Mutating an antibody against a Bacteroidaceae HTH domain

The target was an HTH domain-containing protein from Bacteroidaceae: MNTLVQLHRILELHQLIRSERTGHYTDLAAKLHVSVRTISNYFDELREMGAKIGFDELHTTYYYKNGFDMVYRFEIKVSSTEDNMLREEPTRISDG

The starting antibody Fv, numbered sequentially along its heavy (H:) and light (L:) chains, was: VH: QVQLVQSGAEVKKPGSSVKVSCKASGGTFSNLEISWVRQAPGQGLEWMGWIYAGNGDTNYAQKFQGRVIITADESSNTAYMELNSLKSEDTAVYYCAKDEFSYDPDDPSDLSPWLAIWGQGTMVTVSS VL: DIVLTQTPLSLPVSLGDQASISCRSSQSLVHSSGKSRLHWYLQKPGQSPKLLIYKASDRASGVPDRFSGSGSGTDFTLKISRVEAEDLGVYFCSQGFNPDSSTFGAGTKLELK

Here is the predicted structure of the unmutated complex.
């Protein structure tokens, strides 16, 4: 499994939980195009990072019980003859 | 109600490959998560890997990494396990089994799997 | 890697006896939910394994109440209150805590004296 693909999937899951738009775990698996086993593994990884995850039955969504947020910095540097070329804005990773 | 039916017994020479089939019925194949487990004669059970039939994602036990290939064919509702570079110690009964998950009302994010439904097994004999 | 150690490897019984089988994990199997990701299977002679107990103590559908599972963390026990002939076979504990560490115990053969 490609590490960048896994990171992208976990970040997408994080955003769905944070925005409270997950659905049931089977809906969540369908949205991410992954297995329920993969969703279970991602929940475990988020909890290891400090997330506390609840489920709102009325709105049919997972949500964070604590103020968990992931803030990360990603920076790509490319040597170029145009020294003012683009670089990505850093994003800070927060631990819940 | 899912049922798993496997291909018949095989006799193989060392160094060859075997491909065991596992046909699923009674459910939606693209929703199935299927594990492969083997059992050498008189020995215990050994998990080899799994596949999600919906997207083809796999994970293999470290012991089998590089020798096992697990695939799924949605058009035939069949999963396959291919084991390469066979040795005499690969003589075993090979099972496919459906992973099942339950929602835990005390912790809804606890989705631990277990092997709920097993195929009948396929004996693979590796002999010179 | 997680290692599951079952004891005993062979358990001779008479019908009607109480039987007790142990499984010890090299690492805690407790999930953040407080439940342990340990399962028990029975394999009767010539058959595929069948699930008996999941999450340490929950009986699978159709499993008689003479089967009970207990324990948490690293030490688990399967008990049969009154052994019947249909209970004979090999019992395996299994963990699904980590896909890269999916393992089974070596098995405990429940057999007549």
């Amino acid at each position: 499994m490609n590490t960048l693909v896994q990171l992208h999937r976990i970040l997408e899951l994080h955003q769905l939980i944070r925005s409270e738009r997950t659905g049931h775990y089977t809906d969540l698996a369908a949205k991410l195009h992954v297995s329920v086993r993969t969703i279970s593994n991602y929940f475990d990884e988020l909890r290891e990072m400090g997330a506390k995850i609840g489920f709102d039955e009325l709105h049919t969504t997972y949500y964070y019980k604590n103020g968990f947020d992931m803030v990360y910095r990603f920076e790509i540097k490319v040597s170029s003859t145009e020294d003012n070329m683009l670089r990505e804005e850093p994003t800070r990773i927060s631990d819940g | 109600q899912v049922q798993l039916v496997q291909s018949g017994a095989e006799v193989k020479k060392p160094g060859s490959s075997v491909k065991v089939s596992c046909k699923a019925s009674g459910g939606t194949f693209s929703n199935l998560e299927i594990s492969w487990v083997r059992q050498a004669p008189g020995q215990g059970l050994e998990w080899m890997g799994w596949i999600y039939a919906g997207n083809g994602d796999t994970n293999y036990a470290q012991k089998f990494q590089g020798r096992v290939i697990i695939t799924a064919d949605e058009s035939s509702n069949t999963a396959y396990m291919e084991l390469n570079s066979l040795k005499s110690e690969d003589t075993a009964v090979y099972y496919c089994a459906k992973d099942e998950f339950s929602y835990d009302p005390d912790d809804p994010s606890d989705l631990s799997p277990w092997l709920a439904i097993w195929g009948q097994g396929t004996m693979v004999t590796v002999s010179s | 890697d997680i290692v599951l150690t079952q004891t005993p490897l062979s358990l001779p019984v008479s019908l009607g006896d109480q039987a007790s089988i142990s499984c010890r994990s090299s690492q805690s199997l407790v999930h953040s939910s407080g439940k342990s990701r340990l399962h028990w299977y029975l394999q009767k002679p010539g058959q595929s394994p069948k699930l008996l107990i999941y999450k340490a103590s929950d009986r699978a559908s159709g499993v008689p109440d003479r089967f009970s599972g207990s324990g948490s963390g690293t030490d688990f026990t399967l008990k049969i209150s009154r052994v019947e002939a249909e209970d004979l076979g090999v019992y395996f504990c299994s963990q699904g805590f980590n896909p890269d560490s999916s393992t089974f115990g070596a098995g405990t053969k429940l057999e007549l004296k």

Nothing was measured in a lab, and every structure and effect below is a computer prediction.

The first variant carried H:D57T in CDR-H2, where the aspartate lay against the target's Met1 and formed a salt bridge with its Arg9 (unprefixed residues are the target's). It scored above the starting design and became the running best. The threonine made no lasting contact, while H:Asp99 gained packing against Arg37. The contacts do not readily explain the improvement, but the bridge seemed dispensable.

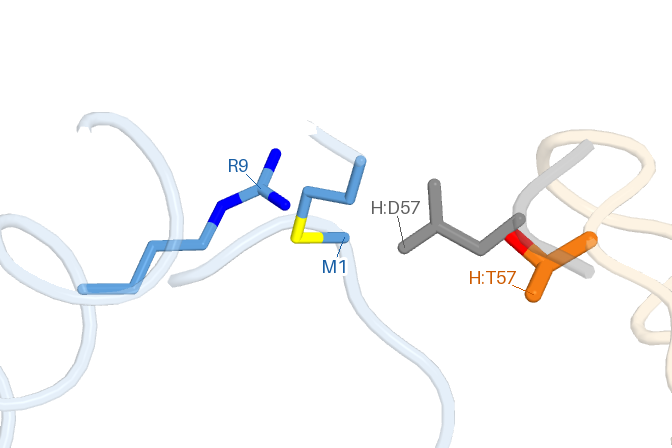
H:D57T near Met1 and Arg9, with the old side chain gray, the new one orange and target residues blue. Throughout, dashed lines are the polar contacts of just the one model drawn; the description keeps to bonds found in a majority of the models.

H:D110W replaced a CDR-H3 aspartate that only grazed Arg47. It was predicted to destabilize the complex severely, and no reliable binding arrangement emerged. A large, nonpolar ring may have disturbed the loop's shape.

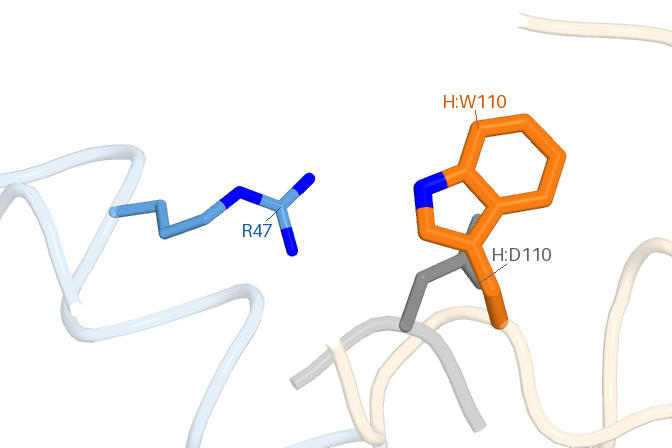
H:D110W near Arg47.

Next, H:W50Q in CDR-H2 was paired with H:P113V in CDR-H3. The tryptophan rested against Arg37, which the proline just brushed. The pair scored far below the running best and could not be placed with confidence. Both mutations altered the surroundings of Arg37, but their effects could not be separated here.

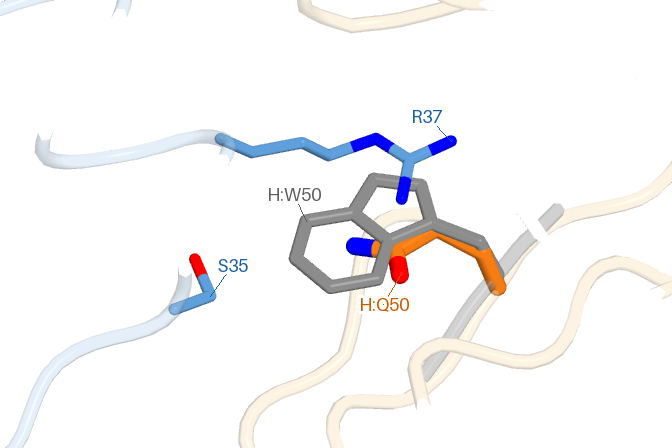
H:W50Q near Ser35 and Arg37, overlaid on the earlier design's pose.

H:F101S came with L:N98M and L:S102E. In CDR-H3, H:Phe101 packed against Val36 and Arg37 and hydrogen-bonded to Tyr25 through its backbone, whereas the CDR-L3 residues had no persistent contacts. The trio was predicted to be highly deleterious, leaving the pose uncertain. Losing the aromatic ring was a plausible cause, though not an isolated one.

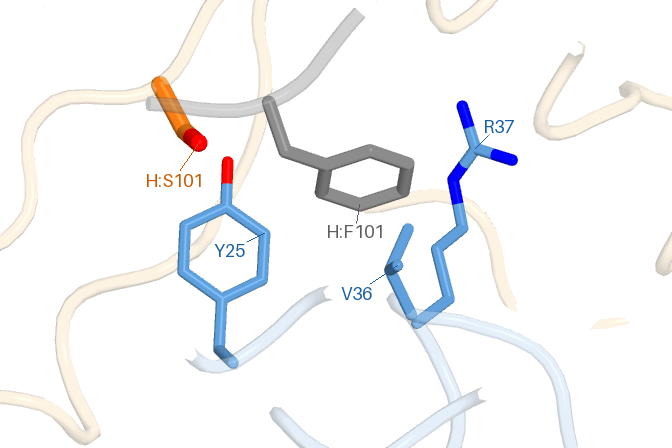
H:F101S near Tyr25, Val36 and Arg37.

H:F101S was then combined with L:P99S, at a CDR-L3 proline whose backbone hydrogen-bonded to Arg37. This was predicted to impair binding greatly. Both backbone bonds survived and L:Ser99 added a hydrogen bond to Ser40, but H:Ser101 no longer packed against Val36 or Arg37. A small polar side chain probably could not cover that surface.

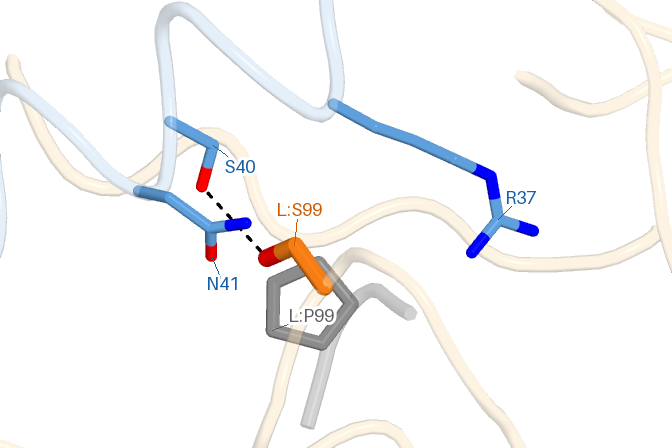
L:P99S near Arg37, Ser40 and Asn41.

L:P99S alone changed the same proline beside Arg37. It was predicted to be neutral and was not kept. The serine again held the backbone bond and reached Ser40, to no clear benefit. This pointed to the missing phenylalanine as the previous variant's main problem.

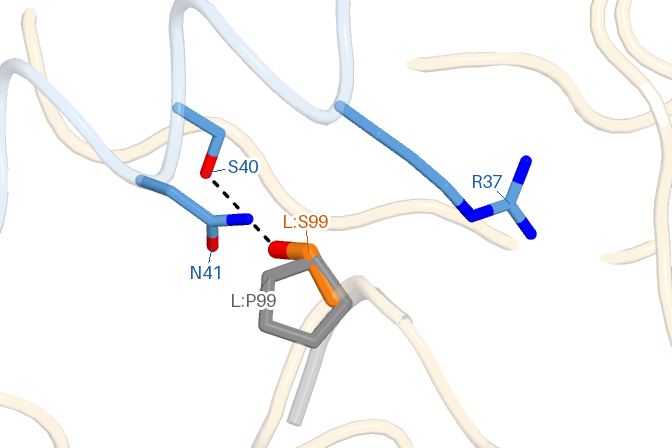
L:P99S on its own, beside Arg37, Ser40 and Asn41.

H:W50Q alone removed the indole that lay against Arg37. It scored below the running best. Glutamine still packed there and L:Ser102 gained a hydrogen bond to the arginine, but H:Glu33 lost its salt bridge to it and H:Asp99 its packing. The broad ring may have helped hold Arg37 among these acidic partners.

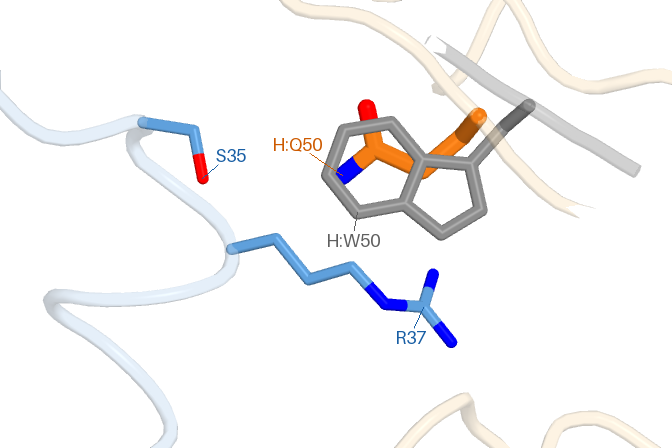
H:W50Q near Ser35 and Arg37.

L:D100W replaced a CDR-L3 aspartate that hydrogen-bonded to Asn41. The variant scored level with the running best, which stayed in place. Tryptophan packed against Arg37 and Thr38 instead, perhaps an even exchange for the polar contact.

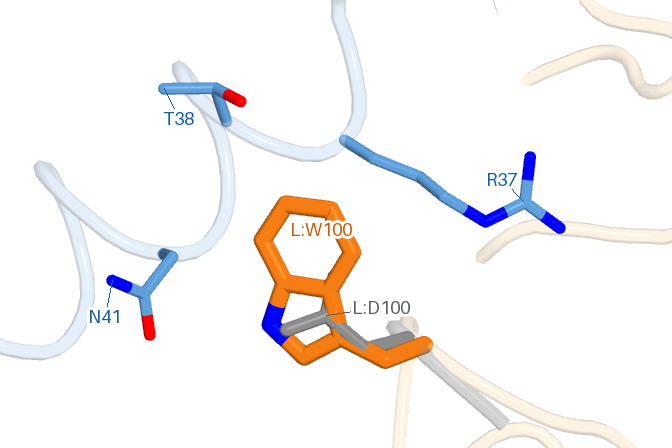
L:D100W near Arg37, Thr38 and Asn41.

H:P113V alone swapped the proline at the fringe of Arg37. It was predicted to destabilize the complex. Valine made equally faint contact, but the binder shifted, and H:Pro108 lost its packing on Phe55 and its backbone bond to Tyr62. Proline's rigidity may have been helping to position CDR-H3.

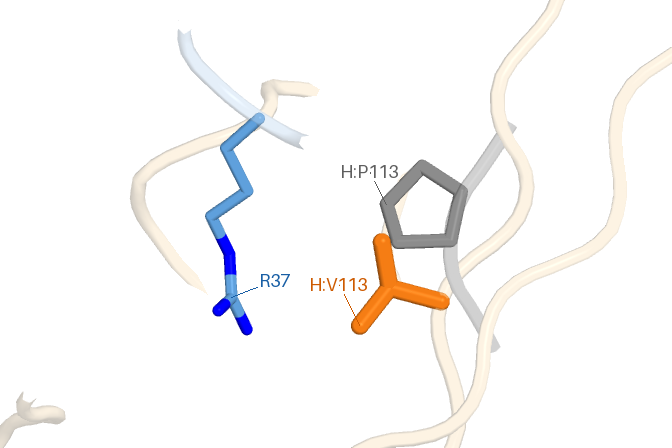
H:P113V near Arg37.

H:Y52P in CDR-H2 and L:S32W in CDR-L1 replaced a tyrosine lying against Val34 and Ser35 and a serine hydrogen-bonded to Arg47. Together they were predicted to be strongly deleterious, and no dependable pose was found. Proline could have distorted its loop, or tryptophan crowded a polar site.

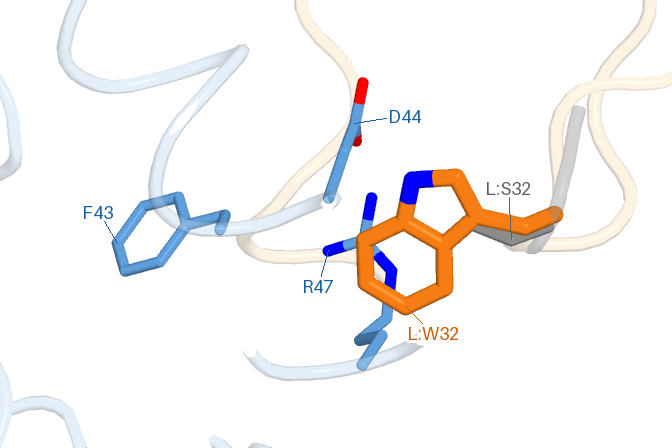
L:S32W near Phe43, Asp44 and Arg47, overlaid on the earlier design's pose.

H:D107E, at a CDR-H3 aspartate that skimmed Arg47 and Ile53, joined H:P113V and L:P99S at the prolines near Arg37. The combination was predicted to improve binding, and all three entered the running best. The glutamate and valine made only light contact. L:Ser99 kept the backbone bond, packed against Arg37 and bonded to Ser40, while H:Ser35 gained a hydrogen bond to Arg37. Neither proline swap had helped alone, so the mutations may have cooperated, but H:D107E was never tested separately.

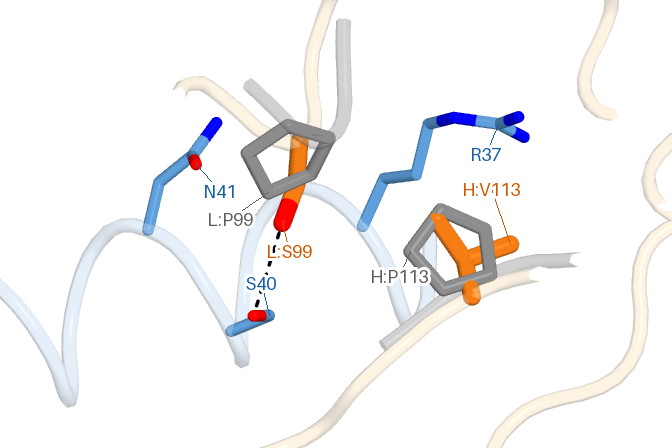
L:P99S and H:P113V near Arg37, Ser40 and Asn41.

H:E33V, H:Y103D and L:S99N followed. In CDR-H1, H:Glu33 packed against Ser35 and Val36, bonded to the Val36 backbone and formed a salt bridge with Arg37. In CDR-H3, H:Tyr103 touched Tyr25 and hydrogen-bonded to Glu57, while L:Ser99 engaged Arg37 and Ser40. The variant scored far below the running best, with no trustworthy pose. Removing an acid beside Arg37 or adding one near Glu57 could each have contributed.

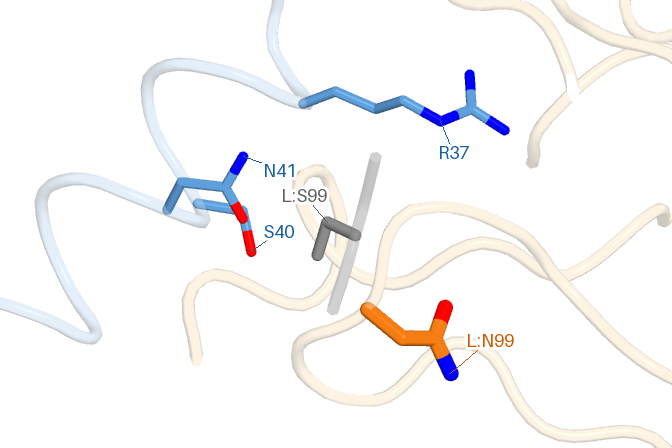
L:S99N near Arg37, Ser40 and Asn41, overlaid on the earlier design's pose.

L:R37K changed a CDR-L1 arginine that formed a salt bridge with Asp44, close to the like-charged Arg47. It was predicted to impair binding sharply. Lysine held no stable contact, the binder moved, and H:Phe101 lost its hold on Tyr25. Positive charge alone was apparently not enough, perhaps because the bridge needed arginine's reach and forked tip.

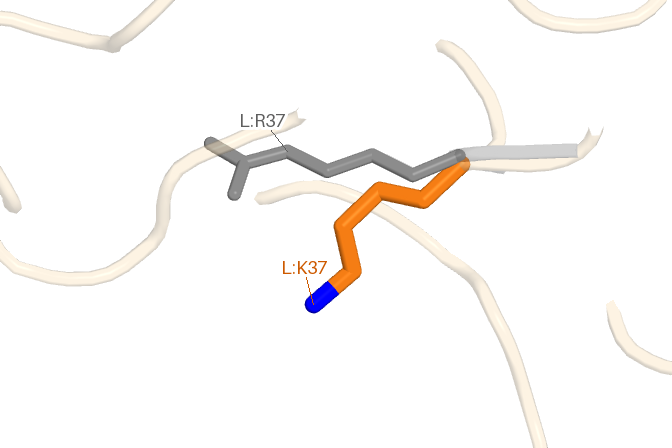
L:R37K with the old binder overlaid on the new pose and no target residue near enough to draw.

H:D110L replaced the CDR-H3 aspartate that now sat near the like-charged Asp44. It was predicted to destabilize the complex substantially. Leucine packed against Arg37 in a shifted pose, and H:Ser35 and H:Asp99 lost contacts with that arginine. Given the tryptophan result too, this position seemed to need something small or polar, possibly to shape the loop.

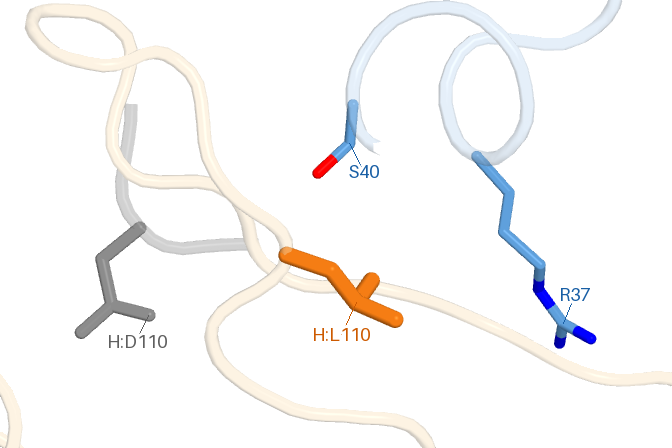
H:D110L near Arg37 and Ser40, with the old binder overlaid on the new pose.

L:S99R replaced the serine nestled against Arg37 and bonded to Ser40. It scored far below the running best, and its placement was unreliable. Where compact proline and serine had both fitted, a long positive side chain probably crowded and repelled Arg37.

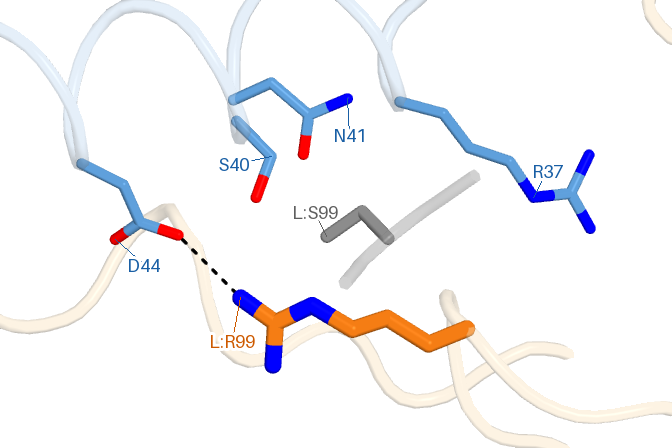
L:S99R near Arg37, Ser40, Asn41 and Asp44.

H:Y103Q replaced the tyrosine that lay against Tyr25 and bonded to Glu57. It was predicted to be beneficial and was carried forward. Glutamine kept the Tyr25 packing and hydrogen-bonded to Tyr62 instead, while H:Val113 settled against Arg37. A flexible, uncharged amide may have suited the target's tyrosines better than another ring.

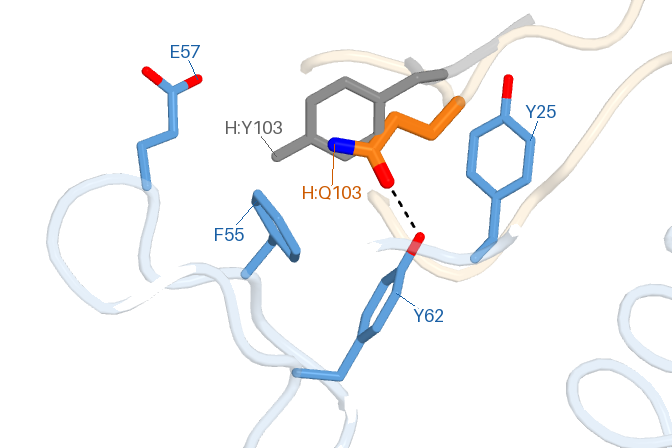
H:Y103Q near Tyr25, Phe55, Glu57 and Tyr62.

H:W50Q was now paired with L:S102E. The tryptophan packed against Ser35 and Arg37, and the serine had no consistent partner. The pair was predicted to stabilize the complex and joined the running best. H:Gln50 and the framework residue H:Trp47 packed against Arg37, and L:Glu102 formed a salt bridge with it. The smaller glutamine may have made room for that pairing. H:W50Q alone had scored lower in an earlier background, but L:S102E was never isolated, so neither could take sole credit.

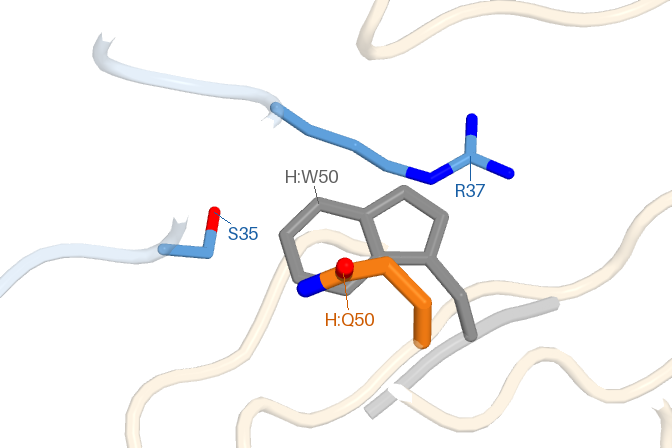
H:W50Q near Ser35 and Arg37.

The best design overall carried H:W50Q, H:D57T, H:Y103Q, H:D107E, H:P113V, L:P99S and L:S102E. It scored far above the start, with a confidently predicted interface: VH: QVQLVQSGAEVKKPGSSVKVSCKASGGTFSNLEISWVRQAPGQGLEWMGQIYAGNGTTNYAQKFQGRVIITADESSNTAYMELNSLKSEDTAVYYCAKDEFSQDPDEPSDLSVWLAIWGQGTMVTVSS VL: DIVLTQTPLSLPVSLGDQASISCRSSQSLVHSSGKSRLHWYLQKPGQSPKLLIYKASDRASGVPDRFSGSGSGTDFTLKISRVEAEDLGVYFCSQGFNSDSETFGAGTKLELK

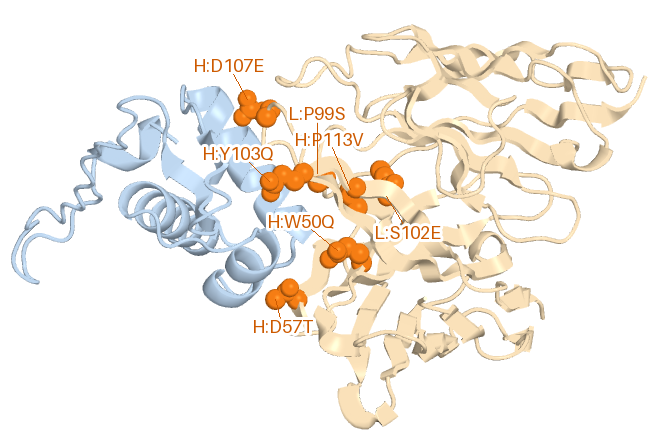
The final complex, with the target pale blue, the binder pale orange and side chains that differ from the start as orange spheres.

The predictions favored a binder built around the target's helical Arg37. Acids at H:99 and L:102 matched its charge, serine at H:35 bonded to it, and H:Trp47, H:Gln50 and H:Val113 packed around it. Nearby, glutamate at H:33 held the Val36 backbone, phenylalanine at H:101 covered Tyr25, Val36 and Arg37, and a compact residue at L:99 fitted beside Ser40. The rest of CDR-H3 offered glutamine at H:103 to Tyr62, proline at H:108 to Phe55, serine at H:109 to Arg47 and leucine at H:111 to Phe43. Asp44 was better served by arginine than by lysine at L:37.

The predictions argued against large hydrophobic residues at H:110, arginine at L:99 and stripping the ring from H:101. Mutations at H:50 and H:113 were favored only in combination with others, and the salt bridge to Arg9 did not appear worth preserving.